Designing a minibinder against an Acidobacteriota ferredoxin-type protein

The target is a 4Fe-4S ferredoxin-type domain-containing protein from an Acidobacteriota bacterium.

Target sequence: MILALVLASGVVRASGAPAGGGTPVVDRAHHEVRFEATVQPNAMSRPFGVQGHHAIVWKGGKSKTWALFVSEASDHDVRAALESLGAHAGENLTPDSWNARKDPDNHEPDKRVEGTRVSVFVEWRGSGGRIPLAKLIDESLRTKPLLDFRYGGNEKFQKDFKSGCIVCLYSCPGGAIGNHAHTIRDYVRNGVVYASIPERLPPAGTKVTIILKLEGP

Starting binder: SKELKERFLKFVKDEELPKLKKDYGAKDEDLEALLKELKDSIPDDQDSEEIIENFIDQSINNFIEYLNK

A model of the two together, with the target as the first chain:
Amino acid sequence: MILALVLASGVVRASGAPAGGGTPVVDRAHHEVRFEATVQPNAMSRPFGVQGHHAIVWKGGKSKTWALFVSEASDHDVRAALESLGAHAGENLTPDSWNARKDPDNHEPDKRVEGTRVSVFVEWRGSGGRIPLAKLIDESLRTKPLLDFRYGGNEKFQKDFKSGCIVCLYSCPGGAIGNHAHTIRDYVRNGVVYASIPERLPPAGTKVTIILKLEGP
Amino acid sequence: SKELKERFLKFVKDEELPKLKKDYGAKDEDLEALLKELKDSIPDDQDSEEIIENFIDQSINNFIEYLNK
Repeated sequence: MILALVLASGVVRASGAPAGGGTPVVDRAHHEVRFEATVQPNAMSRPFGVQGHHAIVWKGGKSKTWALFVSEASDHDVRAALESLGAHAGENLTPDSWNARKDPDNHEPDKRVEGTRVSVFVEWRGSGGRIPLAKLIDESLRTKPLLDFRYGGNEKFQKDFKSGCIVCLYSCPGGAIGNHAHTIRDYVRNGVVYASIPERLPPAGTKVTIILKLEGP
Repeated sequence: SKELKERFLKFVKDEELPKLKKDYGAKDEDLEALLKELKDSIPDDQDSEEIIENFIDQSINNFIEYLNK
């Protein structure tokens, strides 16, 4: 009698946390997309600060080795999920601006990612709730990183680059979501360097939930 | 590919490391460590020139920040 109720509600309900496999969960009531990932806590914490600019990359993507979080959901599926919630892709980063990034004599206008604002949170067993990504990374010369994420979309670049990048810490057109705080040319300029804070992250390989929250029009 | 990776590493060694030494005063020990880190961090089966180039560009920027501390 009572024992059957405990079995029905307990262990089986653990499956209610993860989205199964690579399909993002769309939460229309909260304007959120959620998907499973695993953490590589030292991906961006090396001596000399050898940089991954990839916060979140699909496990099938070519850049997954350097990601802080390796996503079960593809960049294409996450992009589709965000658009199903009404996210507006900026689509403003161009091949000409990207190709000019290292040439100071090229006068192609410098650009930064535009699009619907996105907040990034991470949650895992024992985290005490959702943790803003900003608390899990450090920015050179700052105690609080400057993160202003925008949904750039960048579908063509993603198909061509095949990096799998979902969230980039700069204005890189290879990622679906980029950081409006930095321009394309900032990608190659001396200035801001990001690193993970391994002490605030769970052990390598821990499953986490990524939460992408749309922040208005 | 391993061939592509080695081509980029040779370019870094021949072109970028001398600039870092000249323009930023990088020590030979640190230059050697940077090259080793790039070798260890770039997968041998990476076949995208753009992805390798982007990683190297960011790593050099991080190294310059290290030198400025």

All structures and binding outcomes here are computed predictions, not measurements.

1. What does Asn54→Asp + Glu65→Val do to the starting binder? Result: The modelled interface improves greatly, and this mutant becomes the working design. In the binder's third helix, Asp54 trades a hydrogen bond with target Arg101 for bonds to target His53 and Tyr187, while binder Asp57 gains a salt bridge to that arginine. Val65 gives up a bond to target Gly191's backbone but offers target Val193 a nonpolar partner. Either substitution could be responsible.

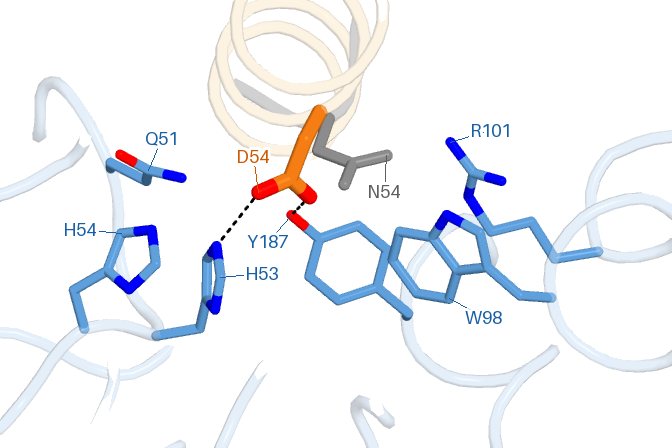
Asn54→Asp near target His53, Arg101 and Tyr187, with the old side chain gray, the new one orange and target residues blue. The close-ups each come from a single predicted structure, whose polar contacts are dashed; only those that persist from model to model count as bonds in the text.

2. How does Leu34→Phe + Ile51→Val fare? Result: It is a far better predicted binder and takes over as the working design. In the second helix, Leu34 only grazed target Phe48, whereas the larger Phe34 rests against target Val50, plausibly adding hydrophobic burial. Val51, in the third helix, stays against target Lys62, Trp66 and Ser163, exchanging target Phe161 for Ser63.

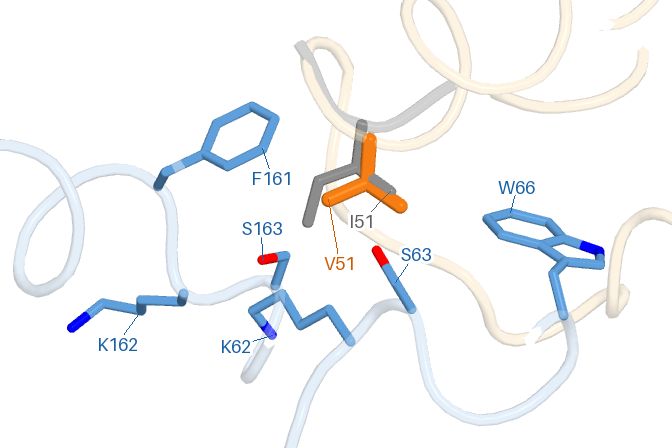
Ile51→Val among target Lys62, Ser63, Trp66 and Phe161.

3. What happens with Val51→Ile + Gln58→Ile? Result: The ranking hardly moves, so the working design stays. Ile51 regains target Phe161 and leaves Ser63. Ile58 keeps the glutamine's contacts with target Gly52, His53 and Tyr187 and adds Tyr170. Restoring Ile51 at no evident cost suggests Phe34 drove the previous gain, though Ile58 could mask a loss.

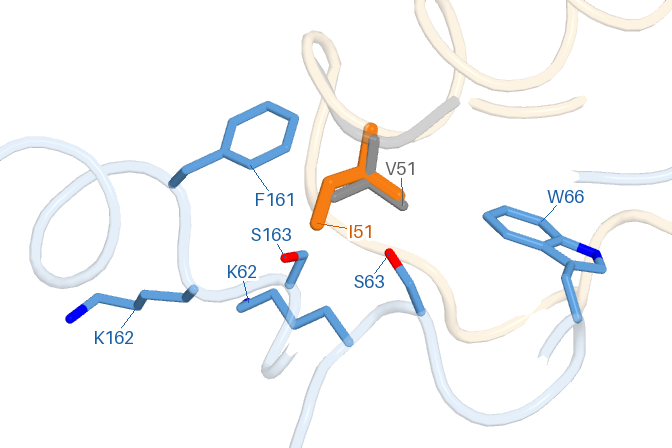
Val51→Ile beside target Ser63, Trp66 and Phe161.

4. Where does Pro43→Ile + Asp57→Met + Asn61→Asp rank? Result: Far lower, and it is discarded. The binder's placement becomes too uncertain to read new contacts. Its loop residue Pro43 had lain against target Thr65 and Trp66, Asp57 had paired with target Arg101 and Lys102, and Asn61 had touched target Val188. A loosened loop or altered charges might be responsible.

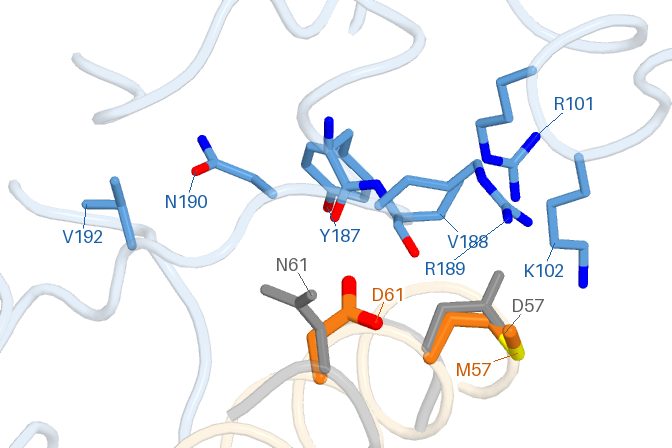
Asn61→Asp and Asp57→Met, overlaid on the working design's pose, near target Arg101, Lys102 and Val188.

5. What comes of Leu38→Met + Phe55→Met? Result: This mutant is expected to be a much weaker binder and is dropped. Leu38 touched target Val50, but Met38 finds no lasting partner. Met55 keeps target Val50 and Trp66 yet loses the ring's contacts with Gln51 and Gly52. Binder Phe34 also leaves target Val50, suggesting that flexible methionines support this hydrophobic cluster poorly.

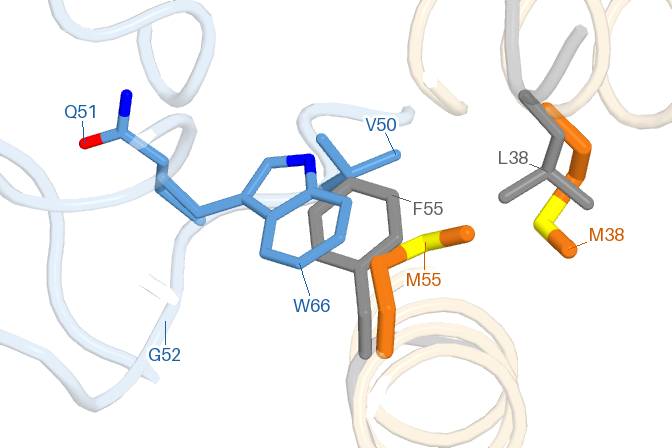
Phe55→Met and Leu38→Met by target Val50, Gln51, Gly52 and Trp66.

6. And Glu53→Tyr + Ser59→Glu? Result: The modelled interface deteriorates sharply, and neither substitution is kept. Tyr53 forfeits a salt bridge to target Lys102 and gains nothing steady. Glu59 retains the serine's contacts with target Val50 and the Gln51 backbone, but binder Phe34 and Glu37 both lose that valine. A larger, charged residue may disturb this nonpolar patch.

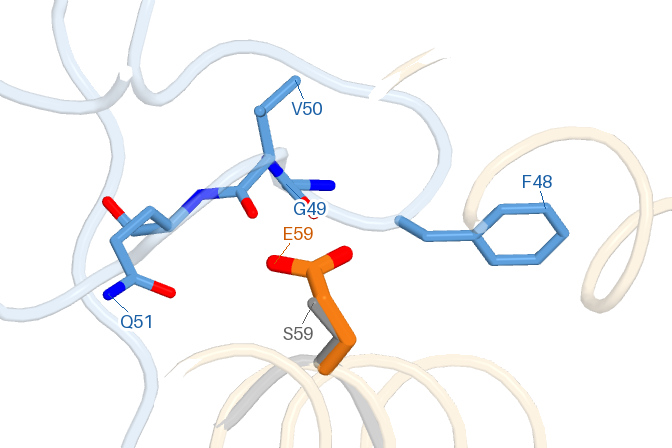
Ser59→Glu next to target Val50 and Gln51.

7. How does Glu37→Ile + Leu38→Ile compare? Result: It is a poorer predicted binder, so the working design stands. Ile37 cannot form the glutamate's salt bridge with target Arg46 and shifts from target Pro47 and Val50 to Phe48 and Gly49. Ile38 and binder Phe34 lose target Val50 too. Beta-branched residues are less comfortable in helices, which may contribute.

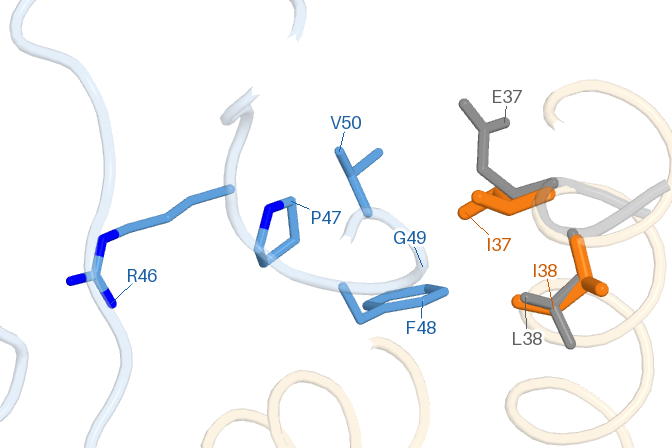
Glu37→Ile and Leu38→Ile along the target loop from Arg46 to Val50.

8. What follows from Phe55→Leu + Val65→Asp? Result: The mutant ranks far lower and is set aside. No reliable binding position emerges. Leucine removes the ring that spanned target Val50, Gln51, Gly52 and Trp66, while aspartate brings charge where valine met target Gly191 and Val193. Either could weaken hydrophobic packing.

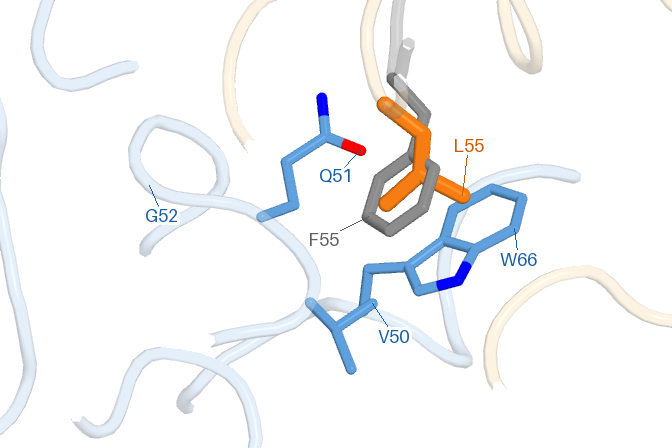
Phe55→Leu with target Val50, Gln51, Gly52 and Trp66.

9. What about Asp54→Glu + Asp57→Ser + Phe63→His? Result: Predicted binding is about the same, and none is adopted. Glu54 keeps a hydrogen bond to target Tyr187 and reaches target His54 and Trp98. Ser57 replaces salt bridges to target Arg101 and Lys102 with a hydrogen bond to the lysine. His63 bonds to target Phe48's backbone where phenylalanine had simply packed. The bridges appear dispensable, unless the new bonds compensate.

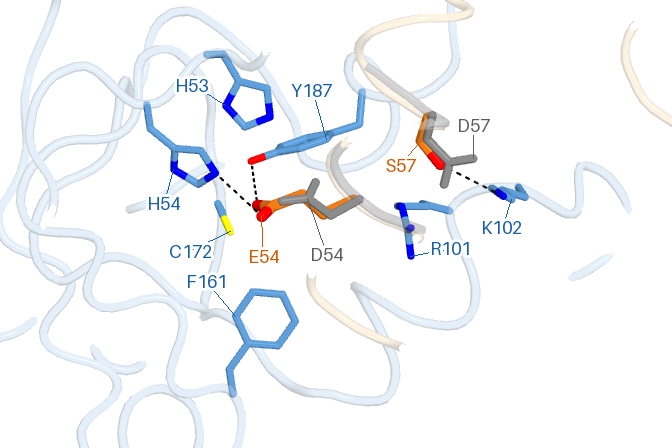
Asp54→Glu and Asp57→Ser near target His54, Arg101, Lys102 and Tyr187.

10. How does the model judge Leu38→Ile + Val51→Ala + Val65→Ile? Result: It expects a weaker binder, and the working design remains. Ile38 still meets target Val50, and Ile65 keeps target Val193 but not Gly191. Ala51 holds only target Trp66, losing Lys62, Ser63 and Ser163. Alanine probably underfills that site, though it is not tested alone.

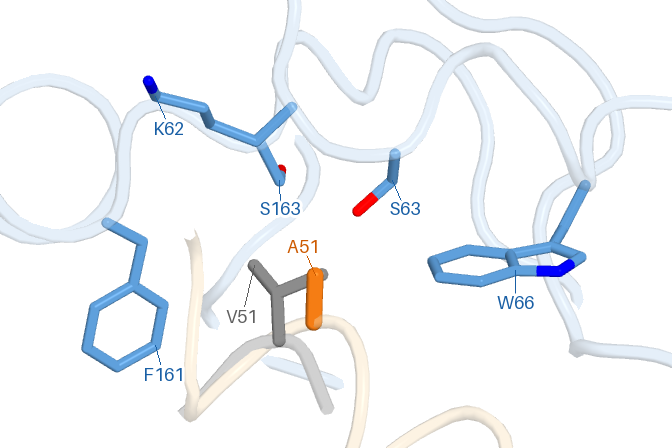
Val51→Ala facing target Lys62, Ser63, Trp66 and Ser163.

11. What is the effect of Ala33→Glu + Glu50→Val? Result: The mutant ranks level with the working design and is not kept. Binder position 33 still touches target Phe48, and position 50 still touches target Phe161. Both seem to accept charged or nonpolar side chains.

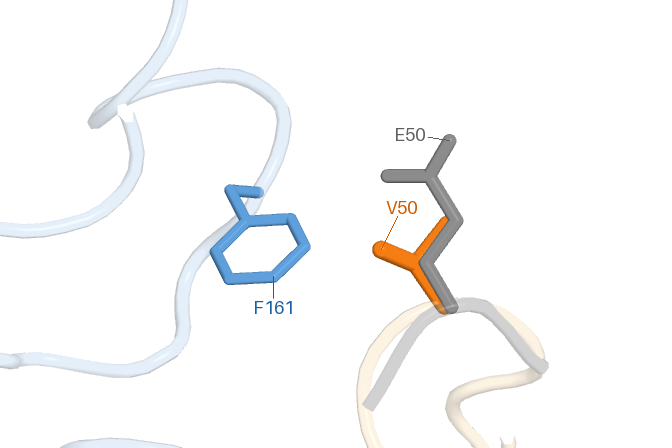
Glu50→Val beside target Phe161.

12. Where does Glu50→Asp + Ile52→Leu + Asn61→Phe land? Result: The modelled interface improves, making this the working design. Asp50 stays against target Phe161, and Leu52 brushes target Trp66 where isoleucine had no steady contact. Asn61 touched only target Val188, whereas Phe61 extends across Arg189 and Gly191 as well. Binder Val51 also gains target Phe161, and binder Asp54 bonds to target His53. The ring's wider coverage may help, but it is not isolated.

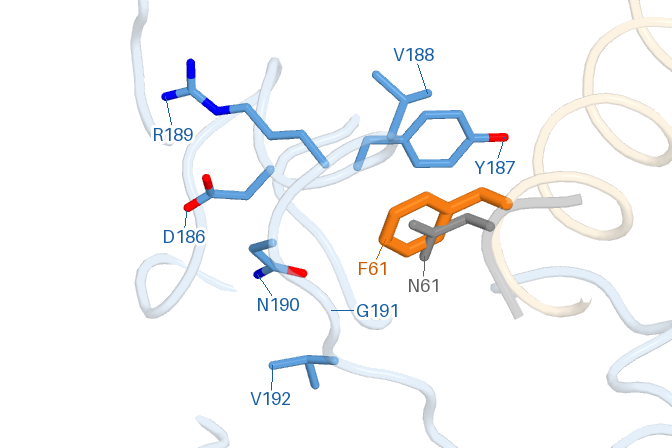
Asn61→Phe by target Val188, Arg189 and Gly191.

13. What do we get from Ser41→Ala + Gln58→Val + Asn68→Lys? Result: The modelled interface is essentially unchanged, so the working design stays. Ala41 preserves the contact with target Arg46 and the hydrogen bond to target Trp66, which uses the binder's backbone and needs no hydroxyl. Val58 meets target Gly52, His53 and Tyr187 as glutamine did. Neither residue at binder position 68 holds onto the target.

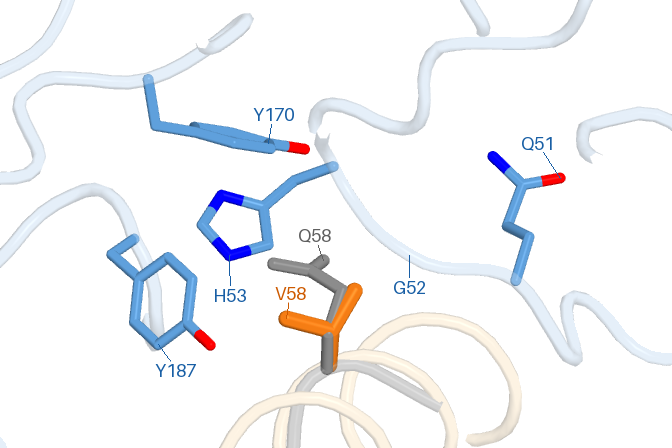
Gln58→Val near target Gly52, His53 and Tyr187.

14. How does Asp40→Glu + Phe61→Tyr turn out? Result: It is a comparable predicted binder and is passed over. Either acid at binder position 40 only skims target Arg46. Tyr61 keeps target Val188 but loses Arg189 and Gly191, so those extra contacts seem to count for little.

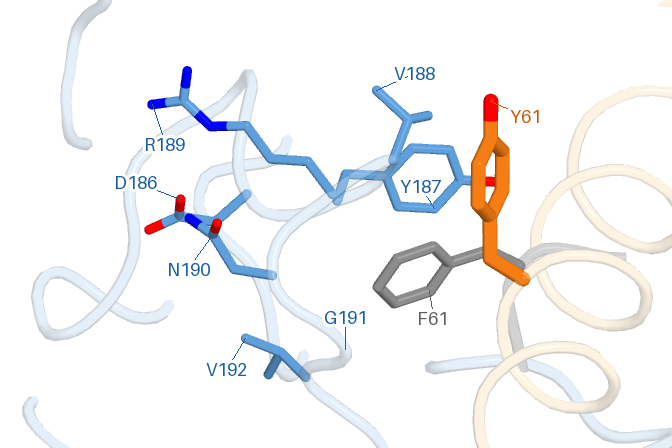
Phe61→Tyr alongside target Val188, Arg189 and Gly191.

15. What does Asp54→Asn + Phe61→Asn bring? Result: The ranking holds roughly steady, and the working design is retained. Asn54 packs against target Trp98 and Tyr187 without the aspartate's hydrogen bonds, although binder Asn62 picks up a bond to target His53. Asn61 touches only target Val188. Both are starting residues, which cautions against crediting Asp54 or Phe61 alone for earlier gains.

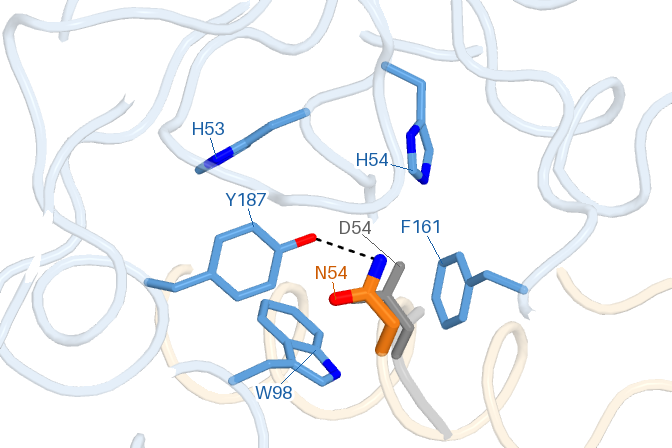
Asp54→Asn among target His53, Trp98 and Tyr187.

16. What is predicted for Glu37→Arg + Ile42→Val? Result: A weaker binder, which is not adopted. Arg37 loses the salt bridge to target Arg46, a like charge now, and bonds to target Phe48's backbone instead. Binder Phe34 again slips off target Val50. Loop residue Val42 grazes target Trp66 as isoleucine did, so the charge reversal is the likelier cause.

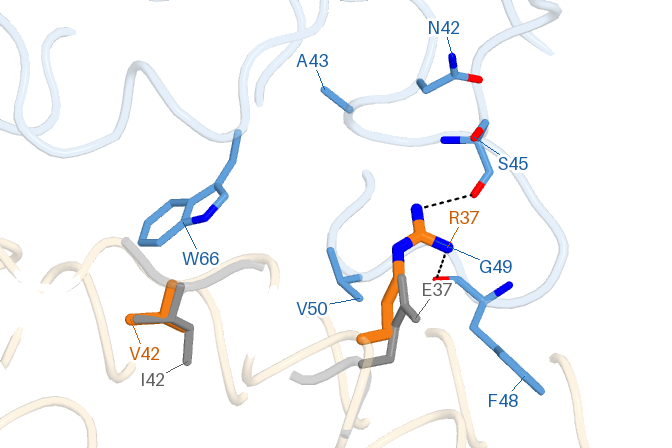
Glu37→Arg and Ile42→Val near target Phe48, Val50 and Trp66.

The best design overall is mutant 12, a far better predicted binder than the start. It carries Leu34→Phe + Glu50→Asp + Ile51→Val + Ile52→Leu + Asn54→Asp + Asn61→Phe + Glu65→Val.

Final binder: SKELKERFLKFVKDEELPKLKKDYGAKDEDLEAFLKELKDSIPDDQDSEDVLEDFIDQSIFNFIVYLNK

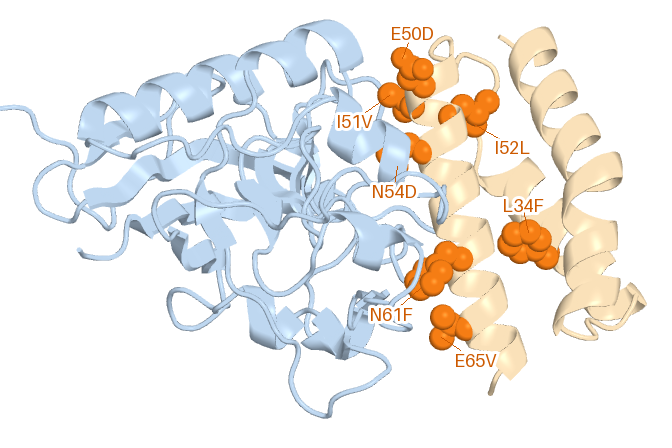
The final complex, with the target pale blue, the binder pale orange and side chains that differ from the start as orange spheres.

What does this target want? Judging from combined substitutions, the predictions favor hydrophobic packing around target Val50 and Trp66: aromatic rings at binder positions 34 and 55, leucine at 38, and valine or isoleucine at 51. Every mutant seen to pull Phe34 off target Val50 ranks lower. They also favor binder Val65 against target Val193, Glu37 paired with target Arg46 and, less certainly, Glu53 paired with target Lys102, a small Ser59 and Pro43 in the loop. Binder position 54 accepts Asp, Glu or Asn near target Tyr187, and 61 accepts Phe, Tyr or Asn near target Val188. Positions 33, 50 and 58 appear tolerant too. The predictions argue against removing the ring at binder position 55, shrinking 51 to alanine, replacing the acid at 37, or putting charge at 59 or 65.